# Substitutions in a nanobody against an archaeal response regulator

The target was a two-component system response regulator from a Thermoplasmatota archaeon, or possibly a single domain of it. The site was a largely hydrophobic helical face with adjoining loops, edged by acidic side chains.

The target sequence: MKKIIAVDDELDLLFTIKKVIEYSNDDYKVTTIDSGKKLFQQLKKETPDLILLDIMMPVENGWEIHKKIKSTPEWSRIPIIFISSVVDDTSKRTAREMGDDYLEKPFTFDDLNTKIKNVLNKIK

The starting nanobody (VHH): QVKLEESGGGSVQAGGSLRLSCAASGHLGSYYAMGWFRQVPGKEREGVARIRGGDGSTWYADSVRDRFTISQDNAKNTVYLQMNSLKLEDTAIYYCTLLNLPNGWVTPENFVWGQGTQVTVSS

Predicted structure:
């Protein structure tokens, strides 16, 4: 069972992301979270195999959340795929230099699935 | 836009059976699944059963396993939920659901809800 956390404040998209990921593989389990506060509460309970992290969120954006995760030793190895509708080359380069990945909204099921498989196959 | 129409709800005594139907009108893409959620007033909607359009793979919630059966008629774009050995705790509004990716894009509109049908189980 591979455990995935998806974080986004757009609730209908978040639910759809959960359903398409779980459609792709019965061994995937997605927990949906709509804020940084709830994410950190969940991370204290259980470490996931992957976080899908939206960048443009109110209160605490995805870059701030990412920094906190990477600075915390028990969480720093959790792979992250950023998801955002606002993308520039600097943001893409920053994600790659930190060893994480990036997926631009809107995205296809095939692109999402490929990104997830690539990350999860590396941590066998 | 695909629309869902549920039917088959009603009242039944515990131990009885009901069969729900849901027809999808509109275009279904290569990647689709149909299923059922239910909601008890004051609680979140929970998944009940799902059948994948392509390979017919089924999933069931533990609470209904061995009592409920999901099936499909692809010629009519219709799914059925046979509910046997009904219990008081099965009383809920049952929503037909569709996951449909006609162009392969992931959008909020890919997941579609029916209007719901009441199922009431009495002692």
């Amino acid at each position: 069972m591979k455990k995935i956390i998806a974080v986004d404040d757009e609730l209908d998209l978040l639910f759809t992301i959960k359903k398409v990921i779980e459609y792709s593989n019965d061994d995937y389990k997605v927990t949906t979270i709509d804020s940084g506060k709830k994410l950190f509460q969940q991370l204290k309970k259980e470490t996931p195999d992957l976080i899908l992290l939206d960048i443009m969120m109110p209160v605490e954006n995805g870059w701030e959340i990412h920094k906190k995760i990477k600075s915390t030793p028990e969480w720093s190895r959790i792979p992250i795929i950023f998801i955002s509708s606002v993308v520039d080359d600097t943001s893409k380069r920053t994600a790659r230099e930190m060893g994480d990945d990036y997926l631009e909204k809107p995205f296809t099921f095939d692109d999402l699935n490929t990104k997830i498989k690539n990350v999860l196959n590396k941590i066998k | 836009q695909v629309k869902l129409e549920e039917s088959g709800g009603g009242s039944v005594q515990a131990g009885g059976s009901l069969r729900l139907s849901c027809a999808a009108s509109g275009h279904l893409g290569s990647y689709y699944a149909m299923g059922w959620f239910r909601q008890v007033p004051g609680k979140e909607r929970e998944g009940v059963a799902r059948i994948r359009g392509g390979d017919g793979s089924t999933w069931y919630a533990d609470s209904v396993r061995d009592r409920f059966t999901i099936s499909q008629d692809n010629a009519k774009n219709t799914v059925y939920l046979q509910m046997n050995s009904l219990k008081l705790e099965d009383t809920a509004i049952y929503y037909c659901t569709l996951l449909n990716l006609p162009n392969g894009w992931v959008t909020p509109e890919n997941f579609v809800w029916g209007q719901g049908t009441q199922v009431t189980v009495s002692s």

Numbering runs sequentially along each chain and follows no antibody scheme. All structures were modelled, and the effects on binding were predicted from them, not measured.

In the starting model, CDR3 covered the target's helix from Asp12 to Tyr23 and made backbone hydrogen bonds to its Pro106–Phe109 loop. CDR1 and CDR2 gathered around target Tyr23 and Asp26, while framework aromatics met target Phe15. Each mutant was made from, and compared with, the incumbent, meaning the best design so far.

## S57N

Ser57 in CDR2 only grazed target Asp26. Swapping in S57N left an about equally good predicted binder. Asparagine grazed the same carboxylate, so the exchange of neutral polar groups apparently changed little, and the starting design stayed.

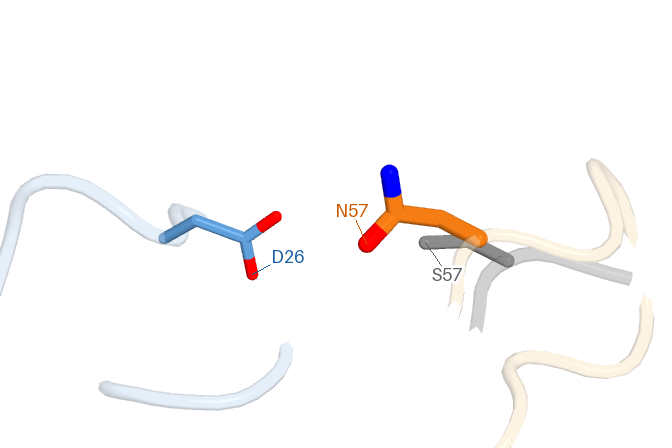
S57N beside target Asp26, with the old side chain in gray, the new one in orange and the target's residues in blue. These views use one predicted model apiece and draw its polar contacts as dashes; the text follows the consensus of the predictions, so the two can differ.

## V106S, P108K and F111W

In CDR3, Val106 sat against target Val20, Phe107 and Phe109, pairing its backbone with that of Phe107. Pro108 rested on target Asp12 and Leu13, and Phe111 on target Phe15 and Lys19. When these substitutions were tried, predicted binding dropped steeply. No reliable pose emerged. A hydroxyl in valine's greasy site was a plausible cost, but it could not be separated from the other changes.

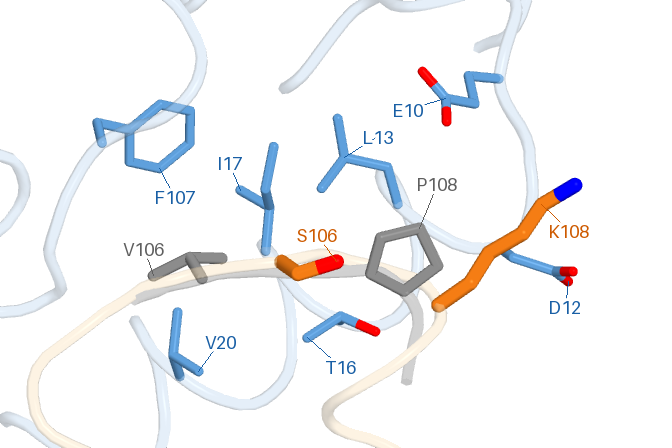
V106S and P108K laid onto the earlier design's pose, near target Asp12, Leu13, Val20 and Phe107.

## G104N

Gly104 in CDR3 shared a backbone hydrogen bond with target Phe109. By the model's reckoning, G104N bound about as well as the incumbent. Asparagine kept that bond, leaned on target Thr108 and hydrogen-bonded to target Asp110. The extra contacts brought no evident gain, and the substitution was not kept.

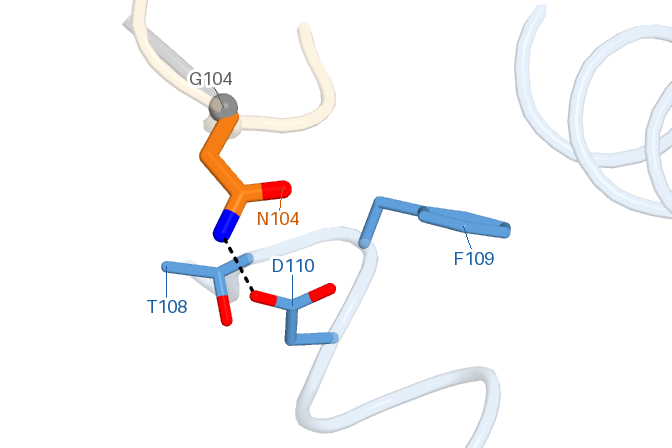
G104N with target Thr108, Phe109 and Asp110.

## A33V, S57T and F111Y

Ala33 in CDR1 touched target Tyr23, Ser57 skimmed target Asp26, and Phe111 covered target Phe15 and Lys19. In this mutant, the predicted interaction was essentially unaffected, so the incumbent stood. Val33 and Tyr111 preserved the packing, Tyr111 added a hydrogen bond to target Tyr23, and Thr57 found no lasting partner. Binder Arg50 also met Tyr23, but binder Tyr31 and Phe37 lost packing, so gains and losses may have cancelled.

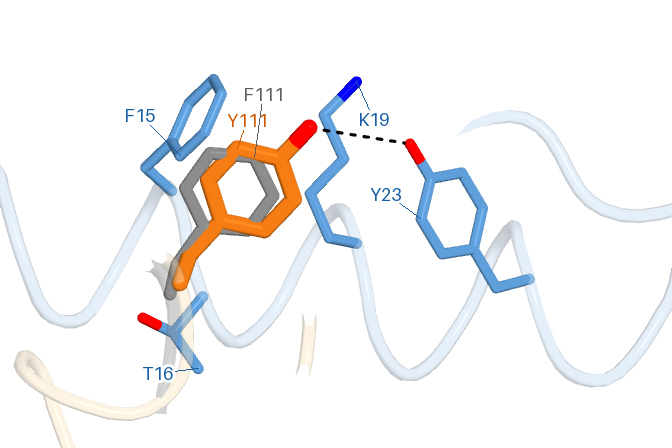
F111Y with target Phe15, Thr16, Lys19 and Tyr23.

## R52K, P108F and F111Y

Arg52 in CDR2 lay against target Tyr23, hydrogen-bonded to its backbone and formed a salt bridge with target Asp26. Pro108 and Phe111 covered the helix at target Asp12, Leu13, Phe15 and Lys19. Swapping in the three substitutions gave a weaker predicted binder. The new side chains reproduced those contacts except the salt bridge, making the shorter lysine a suspect, though it was not tested alone.

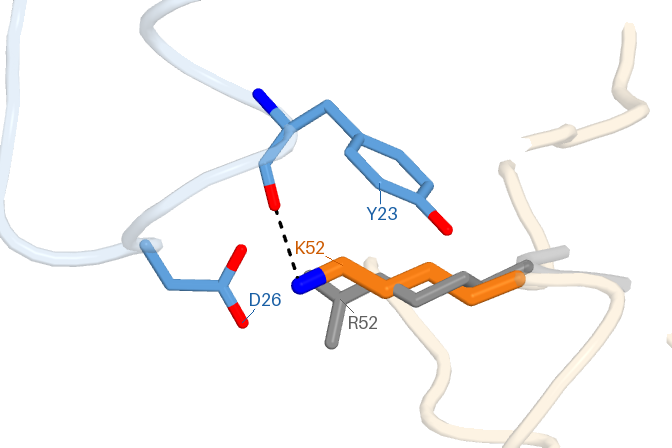
R52K with target Tyr23 and Asp26.

## L99F, P108R and F111I

Leu99 in CDR3 nestled among target Lys19, Val20 and Tyr23, with binder Pro108 and Phe111 farther along the same helix. With all three replaced, modelled binding fell sharply. The complex could not be placed with confidence. A rigid ring may have crowded leucine's niche, although either of the other changes could have contributed.

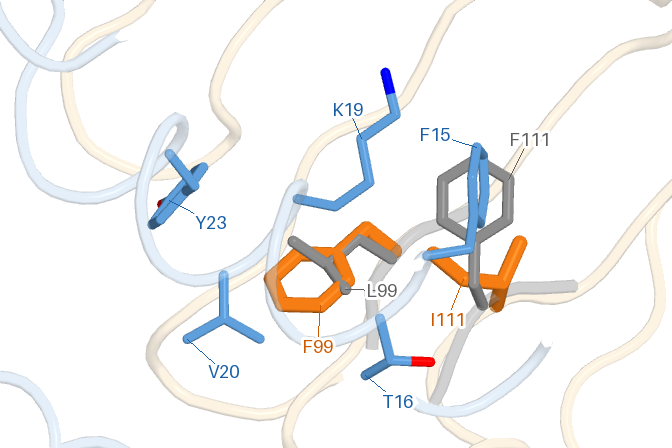
L99F and F111I with target Phe15, Lys19, Val20 and Tyr23.

## W105R

Trp105 in CDR3 lay along target Pro106, Phe107 and Thr108. The model judged W105R about as good a binder as the incumbent, which stayed. Arginine retained only the proline contact, suggesting that the indole's broader coverage was dispensable.

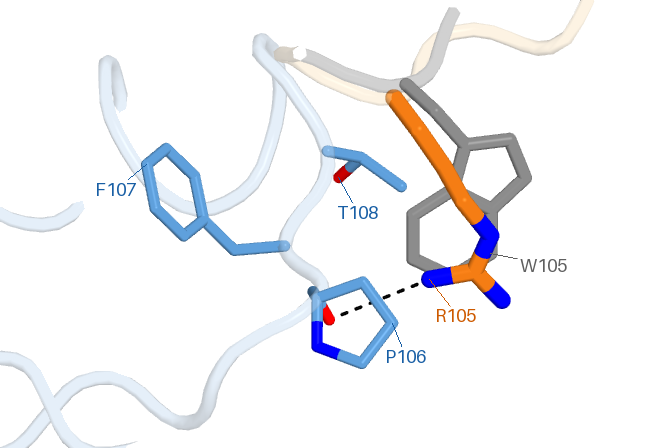
W105R with target Pro106, Phe107 and Thr108.

## W105S, V106T and P108E

Binder Trp105 and Val106 held the target loop around Phe107, while Pro108 sat on target Asp12 and Leu13. Under these substitutions, the interaction was predicted to be strongly disfavoured. With no dependable pose, the reason was conjectural: all three made a hydrophobic stretch more polar, and glutamate would have brought a negative charge near target Asp12.

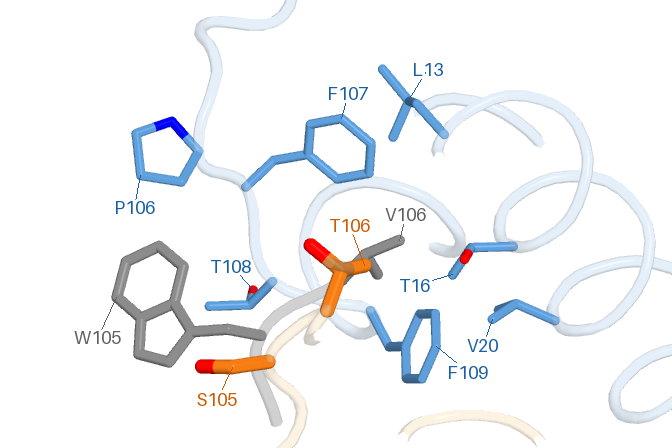
V106T and W105S with target Val20 and the Pro106–Phe109 loop.

## Y31W, R52K and V106H

Tyr31 in CDR1 touched target Tyr23 and Phe109, Arg52 engaged target Tyr23 and Asp26, and Val106 lay between the target's helix and loop. Swapping in this trio left a far weaker predicted binder, with no settled pose. Histidine, larger and more polar than valine, seemed ill suited to that hydrophobic gap, but its effect was not isolated.

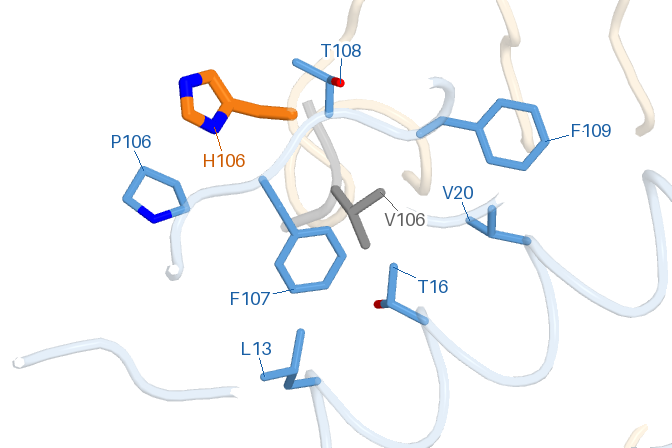
V106H with target Leu13, Val20, Phe107 and Phe109.

## Y32R, W105R and F111T

Tyr32 in CDR1 brushed target Tyr23, Trp105 lined the target loop, and Phe111 covered target Phe15 and Lys19. When this set was tried, computed binding dropped heavily and the pose became uncertain. Since W105R alone had been tolerated, suspicion fell on the lost rings at 32 and 111, or on the accumulated positive charge.

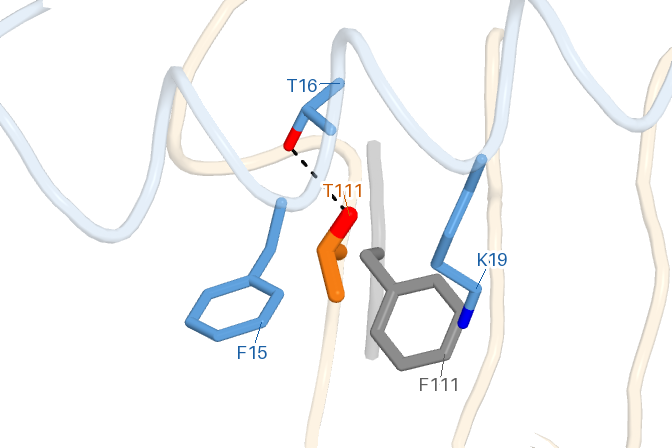
F111T with target Phe15, Thr16 and Lys19.

## S57K, L99I and F111Y

Ser57 sat at the fringe by target Asp26, while Leu99 and Phe111 flanked target Lys19. By the model's reckoning, this mutant bound far more weakly than the incumbent. There was no trustworthy pose to inspect. F111Y had appeared in a neutral mutant, so one possibility was that β-branched isoleucine fitted leucine's niche poorly.

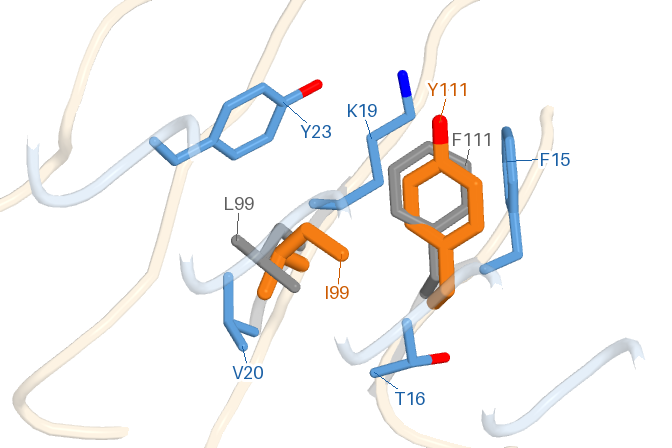
L99I and F111Y with target Phe15, Lys19, Val20 and Tyr23.

## A33L

The methyl group of binder Ala33 met target Tyr23. Under A33L alone, the modelled interaction was heavily disfavoured, and no convincing pose remained. Valine had been tolerated here in combination, so leucine probably exceeded the available room.

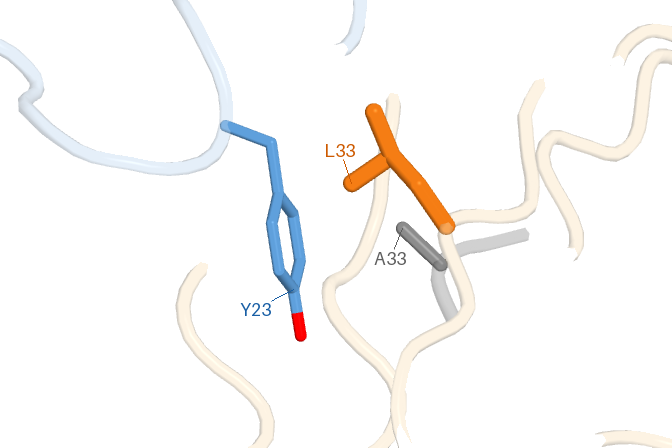
A33L with target Tyr23.

## S57K, L101M and W105Y

Ser57 scarcely reached target Asp26, Leu101 in CDR3 touched target Val20 and Phe109, and Trp105 lay along target Pro106 to Thr108. Swapping in these substitutions gave a stronger predicted binder, which became the incumbent.

Lys57 formed a salt bridge with target Asp26, while Met101 and Tyr105 kept their predecessors' contacts. Binder Arg50 and Phe111 gained packing against target Tyr23, whereas binder Tyr31 lost its packing with target Tyr23 and Phe109, and binder Phe37 left target Phe15. The new charge pair was an attractive explanation, since neither asparagine nor threonine could supply it. Still, S57K had also appeared in a much poorer mutant, and the credit belonged to the set.

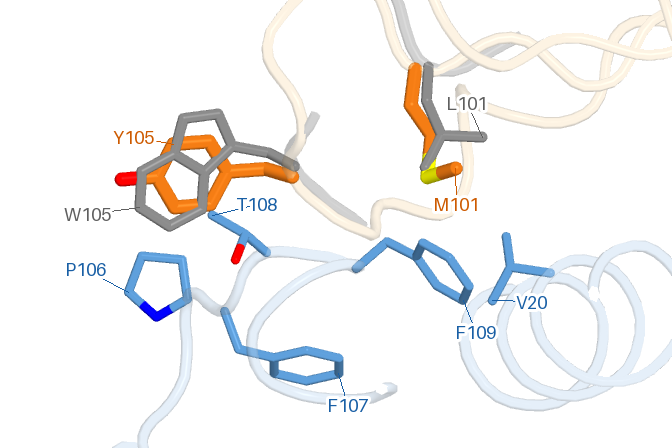
W105Y and L101M with target Val20 and the Pro106–Phe109 loop.

## G104Q

In the new incumbent, Gly104 still paired with the backbone of target Phe109. When G104Q was tried, predicted binding dropped. Glutamine lost that bond and merely skimmed target Thr108 and Phe109. Binder Thr107 and Asn110 let go of target Thr16, and Phe111 of target Tyr23, suggesting a wider shift in CDR3.

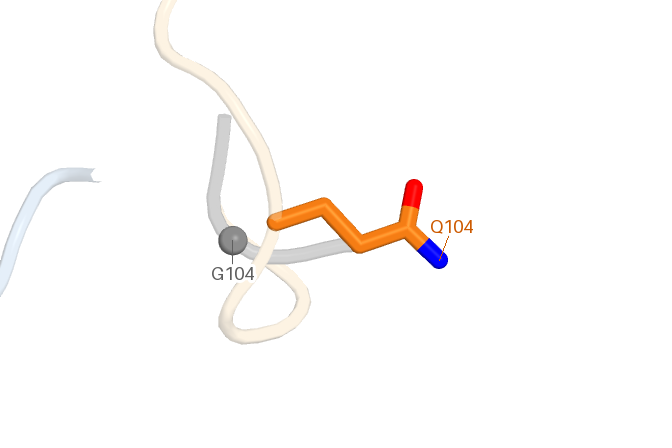
G104Q, with no target residue near enough to be drawn.

## F111V

Binder Phe111 now spanned target Phe15, Lys19 and Tyr23. The model rated F111V a weaker binder than the incumbent. Valine touched target Phe15 and Thr16 but reached neither Lys19 nor Tyr23. Contacts gained by binder Tyr31, Phe37 and Arg52 apparently did not make up for the ring's reach.

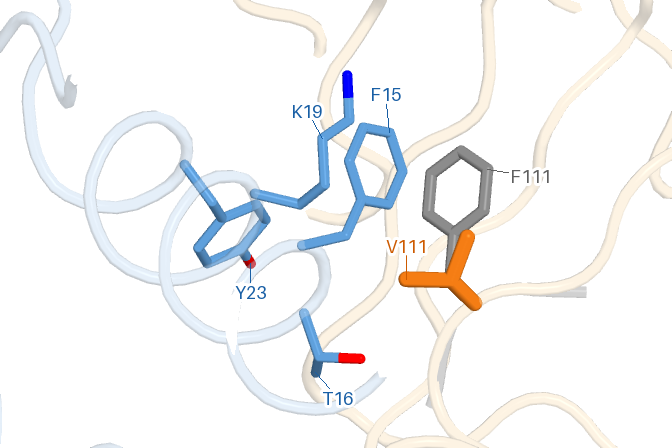
F111V with target Phe15, Thr16, Lys19 and Tyr23.

## G104S

Binder Gly104 held target Phe109 through backbone alone. Under G104S, the predicted interaction was disfavoured. Serine kept the hydrogen bond, yet binder Thr107 and Asn110 again lost target Thr16, which pointed to an indirect effect on the loop. Asparagine had been neutral in the starting design, perhaps because its added contacts offset a similar cost.

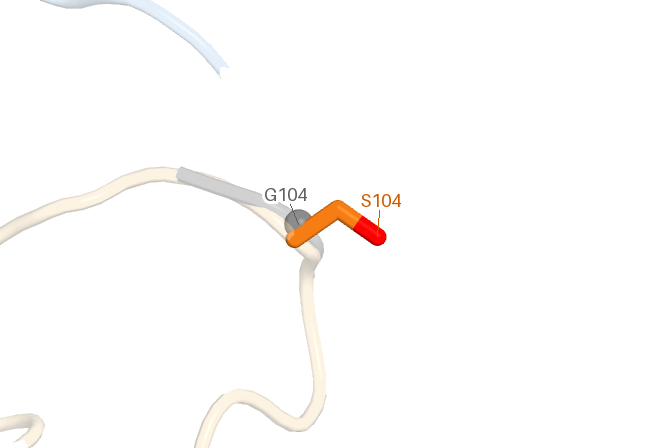
G104S, with no target residue within drawing range.

## Y31W

In the incumbent, Tyr31 hydrogen-bonded to the backbone of target Tyr23 and Ser24. Swapping in Y31W produced a stronger predicted binder, and it was carried forward. Tryptophan traded those bonds for packing against the same residues, while binder Leu99 gained contact with target Lys19 and Val106 with target Ile17. The broad indole probably covered the helix end better. Its benefit here suggested that its partners had caused the earlier loss with R52K and V106H, though the background differed.

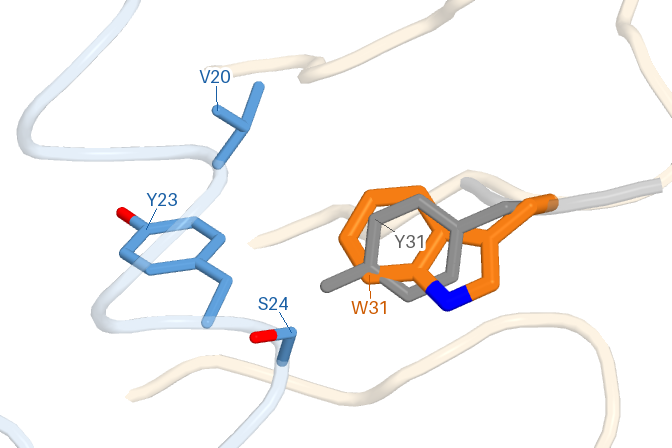
Y31W with target Val20, Tyr23 and Ser24.

## N110H

Asn110 in CDR3 rested against target Thr16. When N110H was tried, modelled binding fell a long way. Histidine made no persistent target contact, and the backbone hydrogen bond between binder Thr107 and target Thr16 disappeared too. The bulkier ring probably unseated this stretch of CDR3.

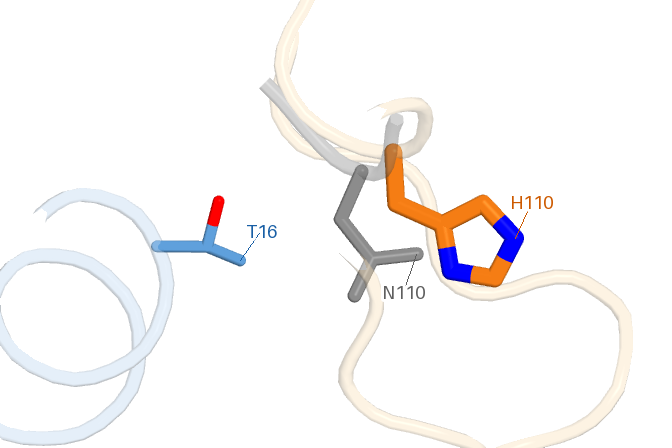
N110H with target Thr16.

## What the predictions favoured

The best design carried Y31W, S57K, L101M and W105Y, and was predicted to bind far better than the start.

Its sequence: QVKLEESGGGSVQAGGSLRLSCAASGHLGSWYAMGWFRQVPGKEREGVARIRGGDGKTWYADSVRDRFTISQDNAKNTVYLQMNSLKLEDTAIYYCTLLNMPNGYVTPENFVWGQGTQVTVSS

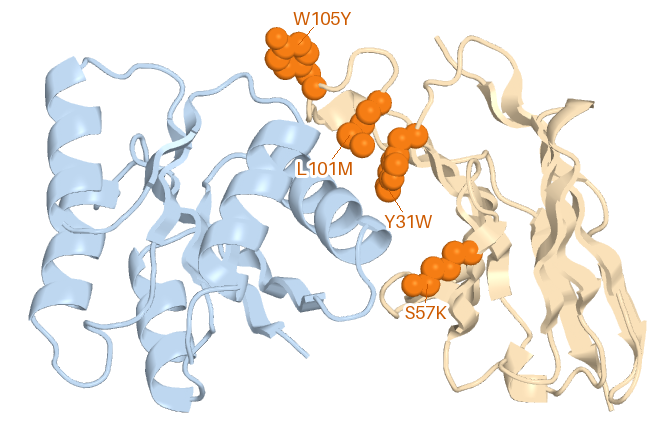
The whole final complex, with the target pale blue, the binder pale orange and the side chains that differ from the start as orange spheres.

The predictions favoured a closely fitted, hydrophobic CDR3. Binder Leu99, Met101 and Val106 surrounded target Val20, Pro108 rested on target Asp12 and Leu13, and an aromatic ring at 111 reached from target Phe15 to Tyr23. Backbone bonds from binder 104 and 106 held the target loop. Glycine at 104 and asparagine at 110 appeared to preserve the hold on target Thr16, whereas 105 accepted several large side chains.

Around target Tyr23 and Asp26, the models preferred tryptophan at binder 31, a small residue at 33, and positive charge in CDR2. There, Arg50 and Lys57 paired with the aspartate while Arg52 bonded to the target backbone.

The clearest things to avoid, each predicted to weaken binding on its own, were leucine at 33, histidine at 110, valine at 111, and serine or glutamine at 104. Polar or charged residues at 106 and 108, and reshaped side chains at 99, also looked unfavourable, but that evidence came only from combined substitutions.